# A nanobody interface on an AraC/XylS-type protein

The surface covered by this nanobody lies on an HTH araC/xylS-type domain-containing protein from Actinomycetes. It combines a helical face, where aliphatic and aromatic side chains sit among polar ones, with a neighbouring loop bearing a proline and a tryptophan. All structures and effects on binding described here are computed, and are plausible estimates rather than measurements.

Target sequence: MCHPAWGRALAAAQRLSDLARLRRVRDRIDREYARPLDVEALARGAGMSAGHLGRRFGLAYGRSPYAYLTARRVQRATVLLHRGDLSVAEVRRAVGCPSPGVFTARFTELVGMPPDAYRRRAAAGPWGRDLARDGRGAG

Starting nanobody: QLQLVESGGGLVQAGGSMRLSCAASGSFIVIAMGWHRQAPGKQRELVAAILGDSTYYDDSVKGRFTISRDNTKNTVYLQMNSLKVEDTAVYYCARLVLGGRLRTYWGQGTQVTVSS

Computed backbone of the complex, before any changes:
């Protein structure tokens, strides 16, 4: 490694390859969040150990693969609750969360209110009247 | 942080058309994407939104406005046809985002002026 430009070029190429592998893991989670997902199999498919995948995925996307999966399930749950034609239990099952207690806890953590409260609020529309009229900016 | 970059807007004659675009950066989990508008002396109001596979339109724009998305560009569009003078407003793109609580990210706004 005698020339700094070669070292920088090699590092950039390795970073691009890593990002492509991480993107494929993210895309699979985005497709299959409602099914059981095996983080060990995701890591093998990316050519990484589970620990390495967790660390690199966290740096790229701000969450571990499991936390990302949970956020995607909760995001889909909010969409289904807005439709209003499914109970909270039906929504939980549709997004692949077997435990009511865990579902409620993760939903509340990420959304800021429990699923049944969100369902009642969602009846007022996609943004609800209060969120559209907060008037004092994002916060 | 989520950043929203709006484009489009300007002056158009009544009956004309215009397309607004809003590109986003970041890896945030988004509940809803859409457009709000604020006419002079009025409160900001929701115009159109995408929620999952569903769309919402305010009654005043149904049949004239179409919201769409391009997920590969992380961009949301508002196609505005048959524009009326009462559509004159500042249009803001917005995304409702998951976090420790629901949070809306706003663009800086773009002026749409419809002349008779």
């Amino acid at each position: 490694m005698c020339h700094p430009a070669w070292g920088r070029a090699l590092a950039a190429a390795q970073r691009l390859s890593d990002l492509a592998r991480l993107r494929r893991v993210r895309d699979r989670i985005d497709r299959e969040y409602a099914r059981p997902l095996d983080v060990e199999a995701l890591a093998r498919g990316a050519g990484m150990s589970a620990g390495h995948l967790g660390r690199r995925f966290g740096l790229a996307y701000g969450r571990s693969p499991y936390a990302y999966l949970t956020a995607r399930r909760v995001q889909r749950a909010t969409v289904l609750l807005h439709r209003g034609d499914l109970s909270v239990a039906e929504v939980r099952r549709a997004v692949g969360c077997p435990s009511p207690g865990v579902f409620t806890a993760r939903f509340t953590e990420l959304v800021g209110m429990p699923p049944d409260a969100y369902r009642r609020r969602a009846a007022a529309g996609p943004w609800g009247r209060d969120l559209a009229r907060d008037g004092r900016g994002a916060g | 942080q989520l950043q929203l970059v709006e484009s489009g807007g300007g002056l158009v004659q009544a009956g004309g058309s215009m397309r607004l675009s809003c590109a986003a950066s970041g890896s945030f989990i988004v509940i809803a994407m859409g457009w709000h508008r604020q006419a002079p002396g009025k409160q900001r109001e929701l115009v159109a939104a995408i929620l999952g596979d569903s769309t919402y339109y305010d009654d005043s724009v149904k049949g004239r406005f179409t919201i769409s998305r391009d997920n590969t560009k992380n961009t949301v569009y508002l196609q505005m046809n048959s524009l009326k003078v009462e559509d004159t407003a500042v249009y803001y793109c917005a995304r409702l985002v998951l976090g420790g609580r629901l949070r809306t990210y706003w663009g800086q706004g773009t002026q749409v002026t419809v002349s008779s």

Residues are numbered sequentially along each chain, not by an antibody scheme. Initially, the binder's CDR1 lay along the target helix running through Tyr68 and His82, CDR2 reached His82 and Pro126, and CDR3 covered Leu110 and Val111. Side chains from CDR1, CDR3 and the framework met the target's Trp127.

## CDR1 and CDR2 between the helix and the loop

In trial 1, the CDR1 mutation I29G was predicted to weaken binding relative to the starting design. Ile29 had rested against Tyr68, Ala71, Arg72 and Gln75 of the target, whereas the glycine variant could not be placed reliably. Removing the side chain probably cost hydrophobic contact and made the loop more flexible.

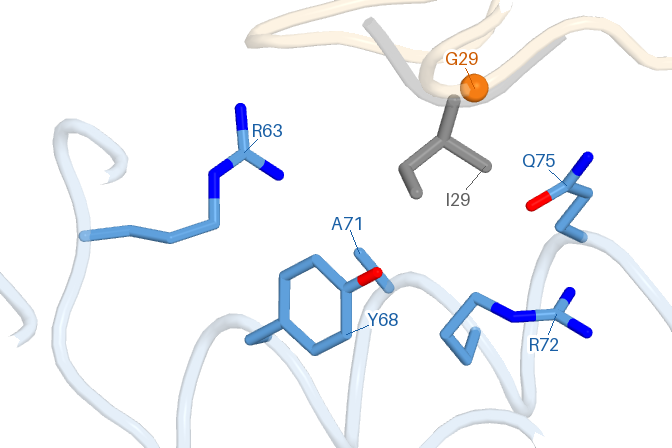
I29G beside target Arg63, Tyr68, Ala71, Arg72 and Gln75, with the old residue in gray, the new one in orange and the target's residues in blue. In every panel, a dashed line is a polar contact in that particular model; the text goes by what most predictions agree on, which may be fewer bonds.

Trial 2, A32I in CDR1, also ranked lower than the start. The methyl group of Ala32 had touched the target's Trp127, and with isoleucine no dependable binding arrangement emerged. A side chain that branches close to the backbone may fit poorly beside this indole ring.

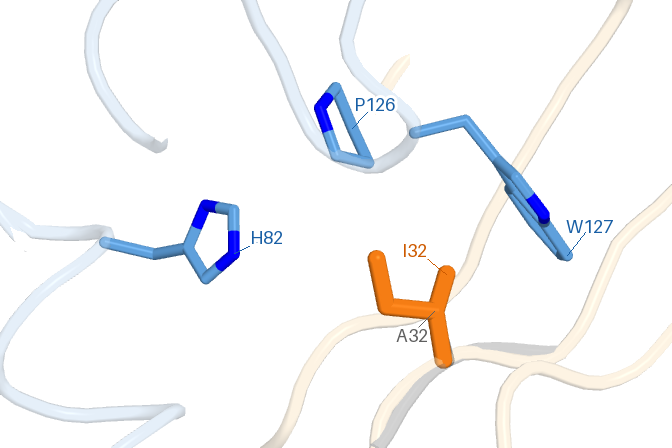
A32I, overlaid on the earlier pose, with target His82, Pro126 and Trp127.

The CDR2 mutation L51T, in trial 3, was predicted to be neutral and was not kept. Threonine lay against the target's His82 as leucine had, although the binder's Leu46 lost contact with target Pro126. This contact with histidine apparently did not require a large hydrophobic residue.

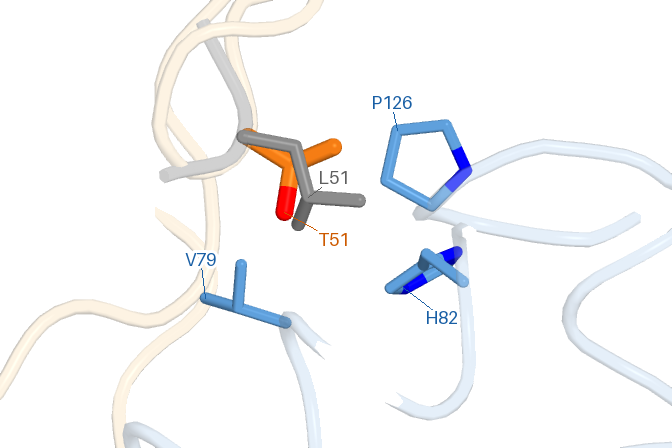
L51T with target Val79, His82 and Pro126.

Trial 4 combined I31Q, G52P and G100S, one in each CDR, and was predicted to impair binding. Ile31 had packed against the target's Thr78, while Gly52 only grazed target Val79 and Gly100 the region around Leu110. The variant's position became uncertain. Added polarity at position 31 or lost backbone freedom at either glycine could have been responsible.

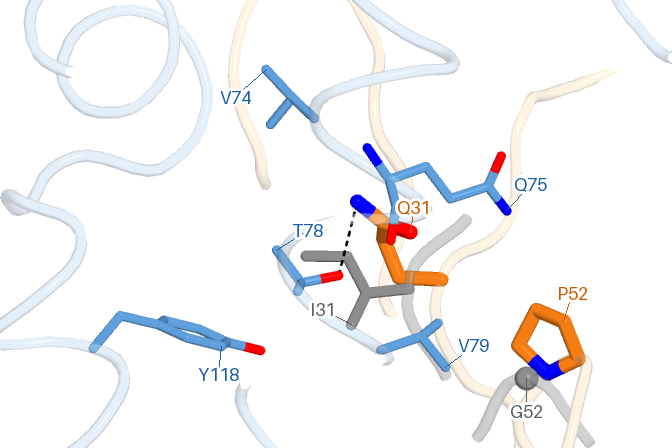
I31Q and G52P with target Val74, Gln75, Thr78, Val79 and Tyr118.

## The margins of the target's Trp127

In trial 5, R95V in CDR3 ranked about level with the start and was not adopted. Both arginine and valine only brushed the target's Trp127, suggesting that the charge mattered little there. New contacts elsewhere, including a backbone hydrogen bond from binder Thr104 to target Arg136, brought no predicted advantage.

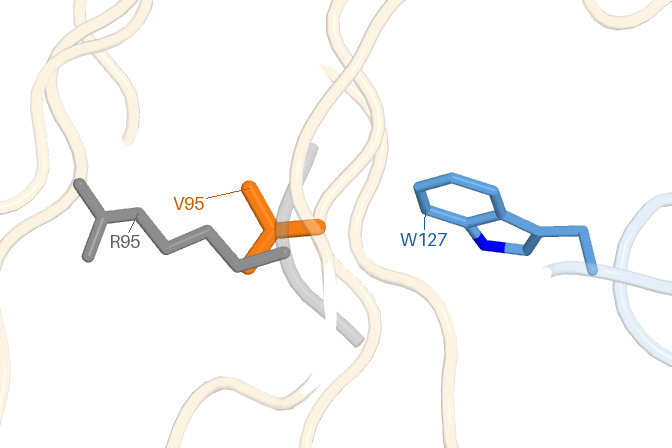
R95V beside target Trp127.

Trial 6, M33E in CDR1, was likewise predicted to be neutral. Neither side chain made much contact with the target's Trp127. Binder Arg101 gained a backbone hydrogen bond to target Leu110, while binder Ala49 and Leu96 parted from target Pro126 and Leu131, respectively. The starting sequence remained the best design so far.

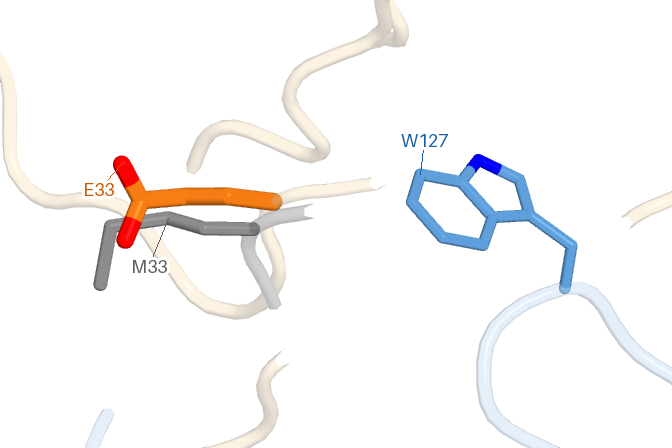
M33E beside target Trp127.

## The helical face from Tyr68 to Val111

Trial 7 introduced I29F in CDR1 and was predicted to strengthen binding greatly. Phenylalanine kept the contacts with the target's Tyr68, Ala71, Arg72 and Gln75 and also reached Arg63. Its broad ring probably covered the tyrosine and the aliphatic portions of the arginines more fully than isoleucine could. Elsewhere, the binder's Leu51 gained contact with target Pro126 as Leu46 lost it. This variant became the best design so far and the parent for the next trial.

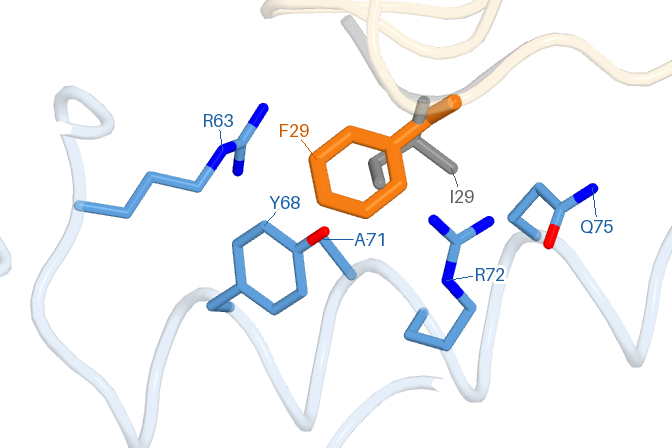
I29F with target Arg63, Tyr68, Ala71, Arg72 and Gln75.

Trial 8 added L51I in CDR2 with L102I and T104D in CDR3, and ranked far lower. Leu51 had contacted the target's Val79, His82 and Pro126. In this parent, Leu102 lay against target Val111 and formed a backbone hydrogen bond with Leu110, while Thr104 was hydrogen-bonded to target Trp127. The variant gave no reliable complex. Altered branching or a carboxylate beside the indole might explain this, but the effects were not separated.

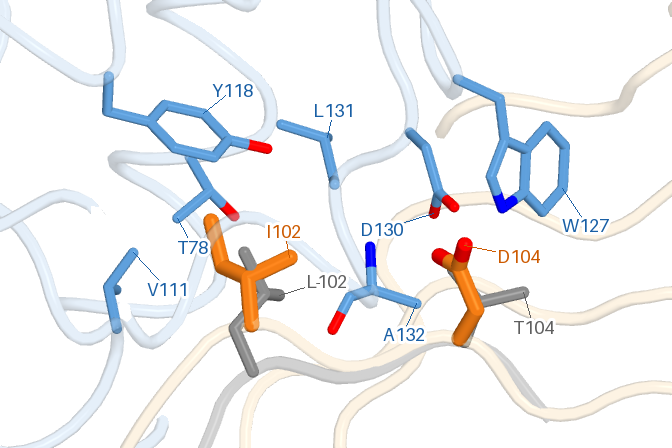
L102I and T104D, overlaid on the earlier pose, with target residues including Val111, Tyr118, Trp127 and Leu131.

In trial 9, L102Y alone was predicted to be strongly deleterious. Where leucine had settled against the target's Leu110 and Val111, tyrosine left the binder without a well-defined position. Its larger, rigid ring may not have fitted this aliphatic patch.

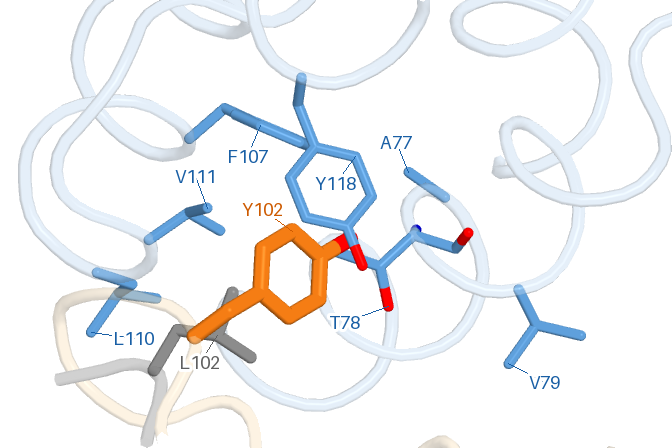
L102Y, overlaid on the earlier pose, with target residues including Phe107, Leu110, Val111 and Tyr118.

## CDR1 and CDR3 across Trp127 and the adjoining helices

Trial 10, A32D in CDR1, was predicted to weaken binding severely. Alanine had sat against the target's Trp127, but the aspartate variant could not be positioned with confidence. Aspartate holds its charge close to the backbone, where it may have been shielded from water without finding a hydrogen-bond partner.

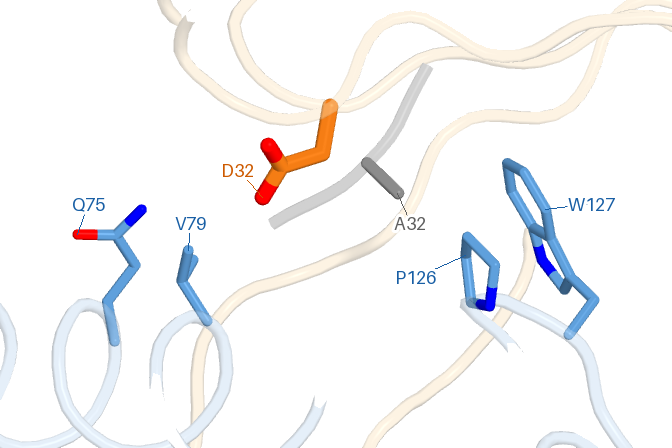
A32D, overlaid on the earlier pose, with target Gln75, Val79, Pro126 and Trp127.

Trial 11 joined V30I and G34Y in CDR1 with L96D in CDR3, and ranked lower. Residue 30 kept its backbone hydrogen bond to the target's Gln75. Tyr34 packed against and hydrogen-bonded to target Trp127, which glycine had scarcely reached, but Asp96 lost leucine's contact with that ring and found no steady partner. The binder shifted, and its framework residues His36 and Leu46 also left Trp127. The new interactions may thus have come at the expense of existing packing.

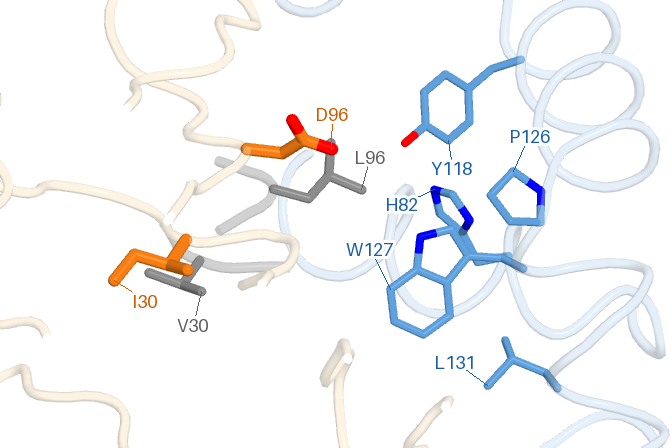
L96D and V30I with target His82, Tyr118, Pro126, Trp127 and Leu131.

In trial 12, F29V in CDR1 with G99S and R101K in CDR3 was predicted to impair binding substantially. Phe29 had covered the patch around the target's Tyr68, whereas Gly99 and Arg101 made only glancing contacts near target Leu110. No convincing arrangement remained. Loss of the ring is a plausible cause, given the earlier results at position 29, although the CDR3 mutations may have contributed.

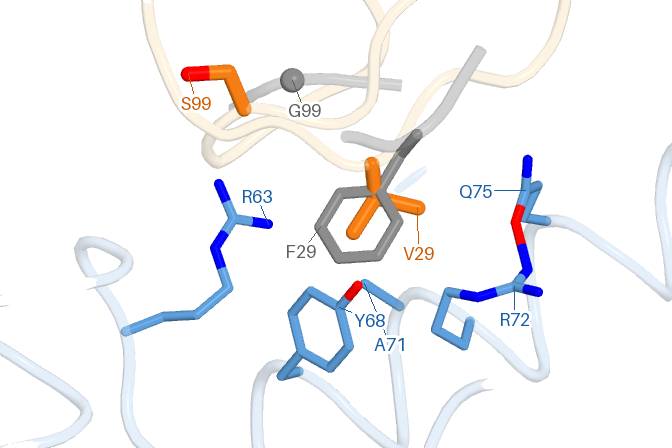
F29V and G99S with target Arg63, Tyr68, Ala71, Arg72 and Gln75.

Trial 13, F29Y, ranked far below the best design so far. Phenylalanine's packing from target Arg63 to Gln75 gave way to an uncertain placement of the whole binder. Since tyrosine adds only a hydroxyl group, aromatic character alone seemed insufficient, and the site may lack room or a polar partner at the ring's tip.

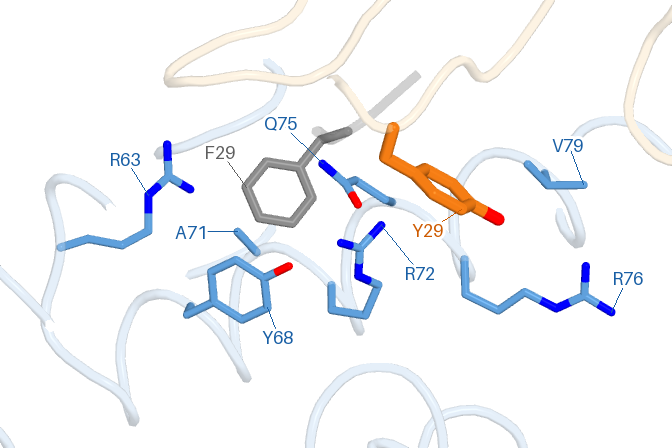
F29Y with target residues including Arg63, Tyr68, Arg72 and Gln75.

The CDR1 mutation G34N, in trial 14, was predicted to be highly deleterious. Gly34 had lain at the edge of the target's Trp127, and with asparagine the binding mode was unresolved. The amide may have disturbed packing around the indole. Size alone is an incomplete explanation, because the combination containing Tyr34 had still formed a shifted complex.

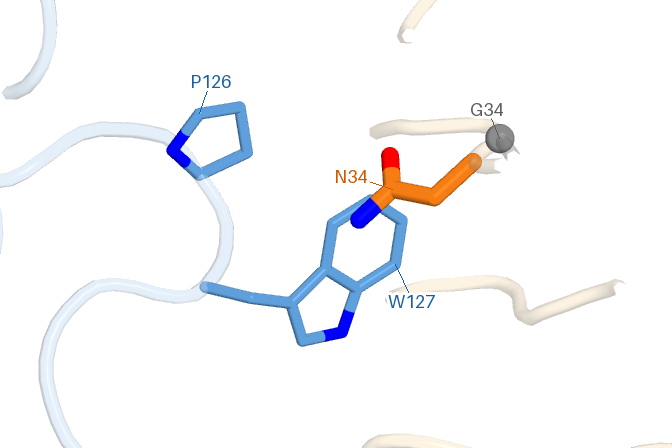
G34N, overlaid on the earlier pose, with target Pro126 and Trp127.

In trial 15, I31L in CDR1 was predicted to weaken binding sharply. Leucine retained isoleucine's contact with the target's Thr78 and added Gln75, while binder Leu46 regained target Pro126. These contacts did not explain the decline.

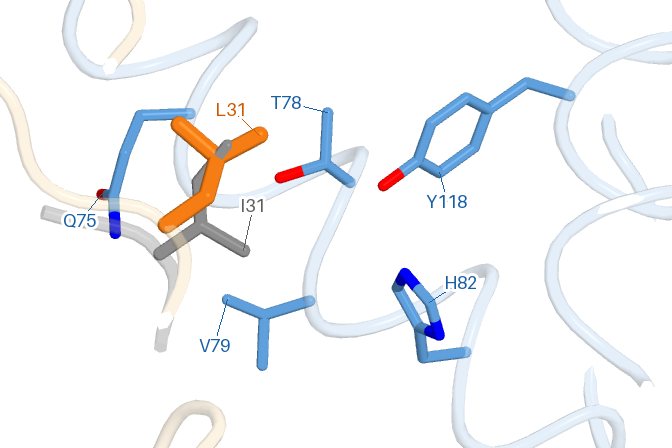
I31L with target Gln75, Thr78, Val79, His82 and Tyr118.

Trial 16 combined A32E, L51I and L96R, one in each CDR, and was predicted to improve binding. Glu32 kept alanine's packing against the target's Trp127 and added a hydrogen bond to its backbone, perhaps because glutamate reaches farther than aspartate. Ile51 preserved the contacts with target Val79, His82 and Pro126. Arg96 lay against Trp127 as leucine had, although its positive charge came close to that of target Arg121.

The binder shifted, bringing its Leu46 onto target Pro126 and drawing its Leu102 off target Val111. None of the three mutations was tested alone, so the gain belonged to the set, and all were carried forward with I29F.

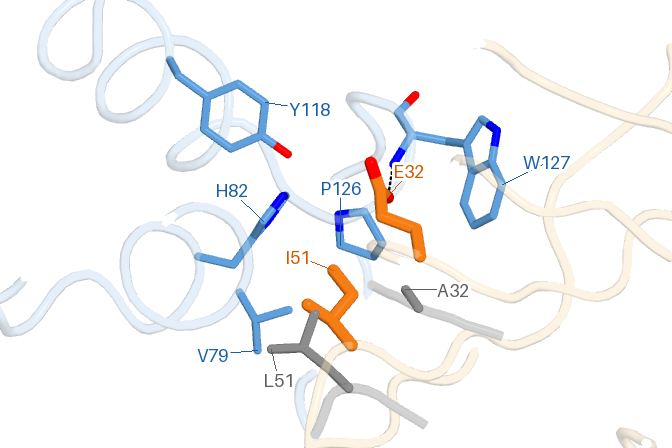
L51I and A32E with target Val79, His82, Tyr118, Pro126 and Trp127.

Trial 17 added I31S in CDR1 with A94L and L102Y in CDR3, and ranked far lower than this new parent. Ser31 still touched the target's Thr78, but residue 94 moved from target Trp127 to Leu131. Tyr102 met target Gly135 and Arg136, whereas leucine had skimmed the Val111 region. As the binder shifted, its Glu32 and His36 lost their interactions with Trp127. Disrupted packing around the tryptophan probably contributed, and the mutations were discarded.

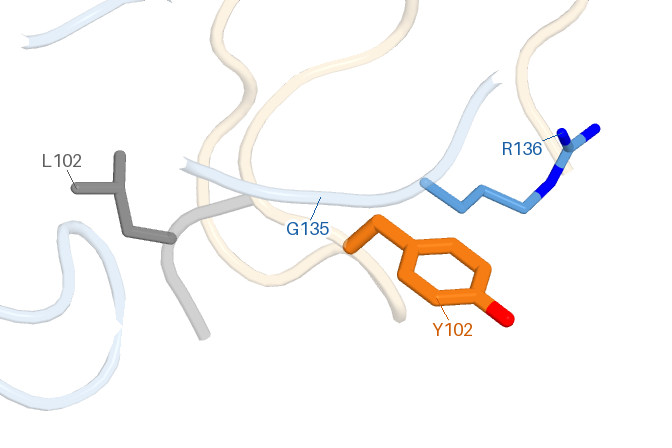
L102Y with target Gly135 and Arg136, the earlier binder overlaid on the new pose.

## The assembled interface

The best design overall came from trial 16 and carried I29F, A32E, L51I and L96R. It ranked far higher than the start, and its interface was predicted with confidence.

Final sequence: QLQLVESGGGLVQAGGSMRLSCAASGSFFVIEMGWHRQAPGKQRELVAAIIGDSTYYDDSVKGRFTISRDNTKNTVYLQMNSLKVEDTAVYYCARRVLGGRLRTYWGQGTQVTVSS

In this model, the binder's unchanged residues Ser54 to Tyr57 also lay along the target's loop, with backbone hydrogen bonds from Thr55 to target Asp134 and from Tyr57 to target Ala132.

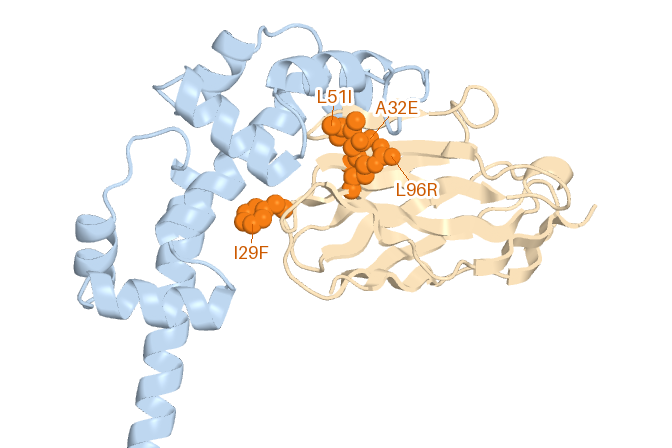
The whole final complex, with the target in pale blue, the binder in pale orange and side chains that differ from the start as orange spheres.

On the target's helical face, the predictions favored phenylalanine at binder position 29, against Tyr68 and the neighbouring arginines, and isoleucine at position 31, against Thr78. Binder Leu98 added hydrophobic contact but was never varied. Position 51, beside target His82, appeared tolerant of leucine, threonine or isoleucine.

Around the target's Trp127, the predictions favored retaining the enclosure formed by binder His36, Leu46 and Ala94, keeping glycine at position 34, and introducing Glu32 and Arg96 together with Ile51. Those two long side chains could lie against the ring despite their charged ends.

The binder substitutions to avoid, on the evidence of single mutations, were glycine or tyrosine at 29, leucine at 31, isoleucine or aspartate at 32, asparagine at 34 and tyrosine at 102. Overall, the predictions favored a nonpolar aromatic ring on the helix and close packing around the tryptophan, with little tolerance for several seemingly conservative changes.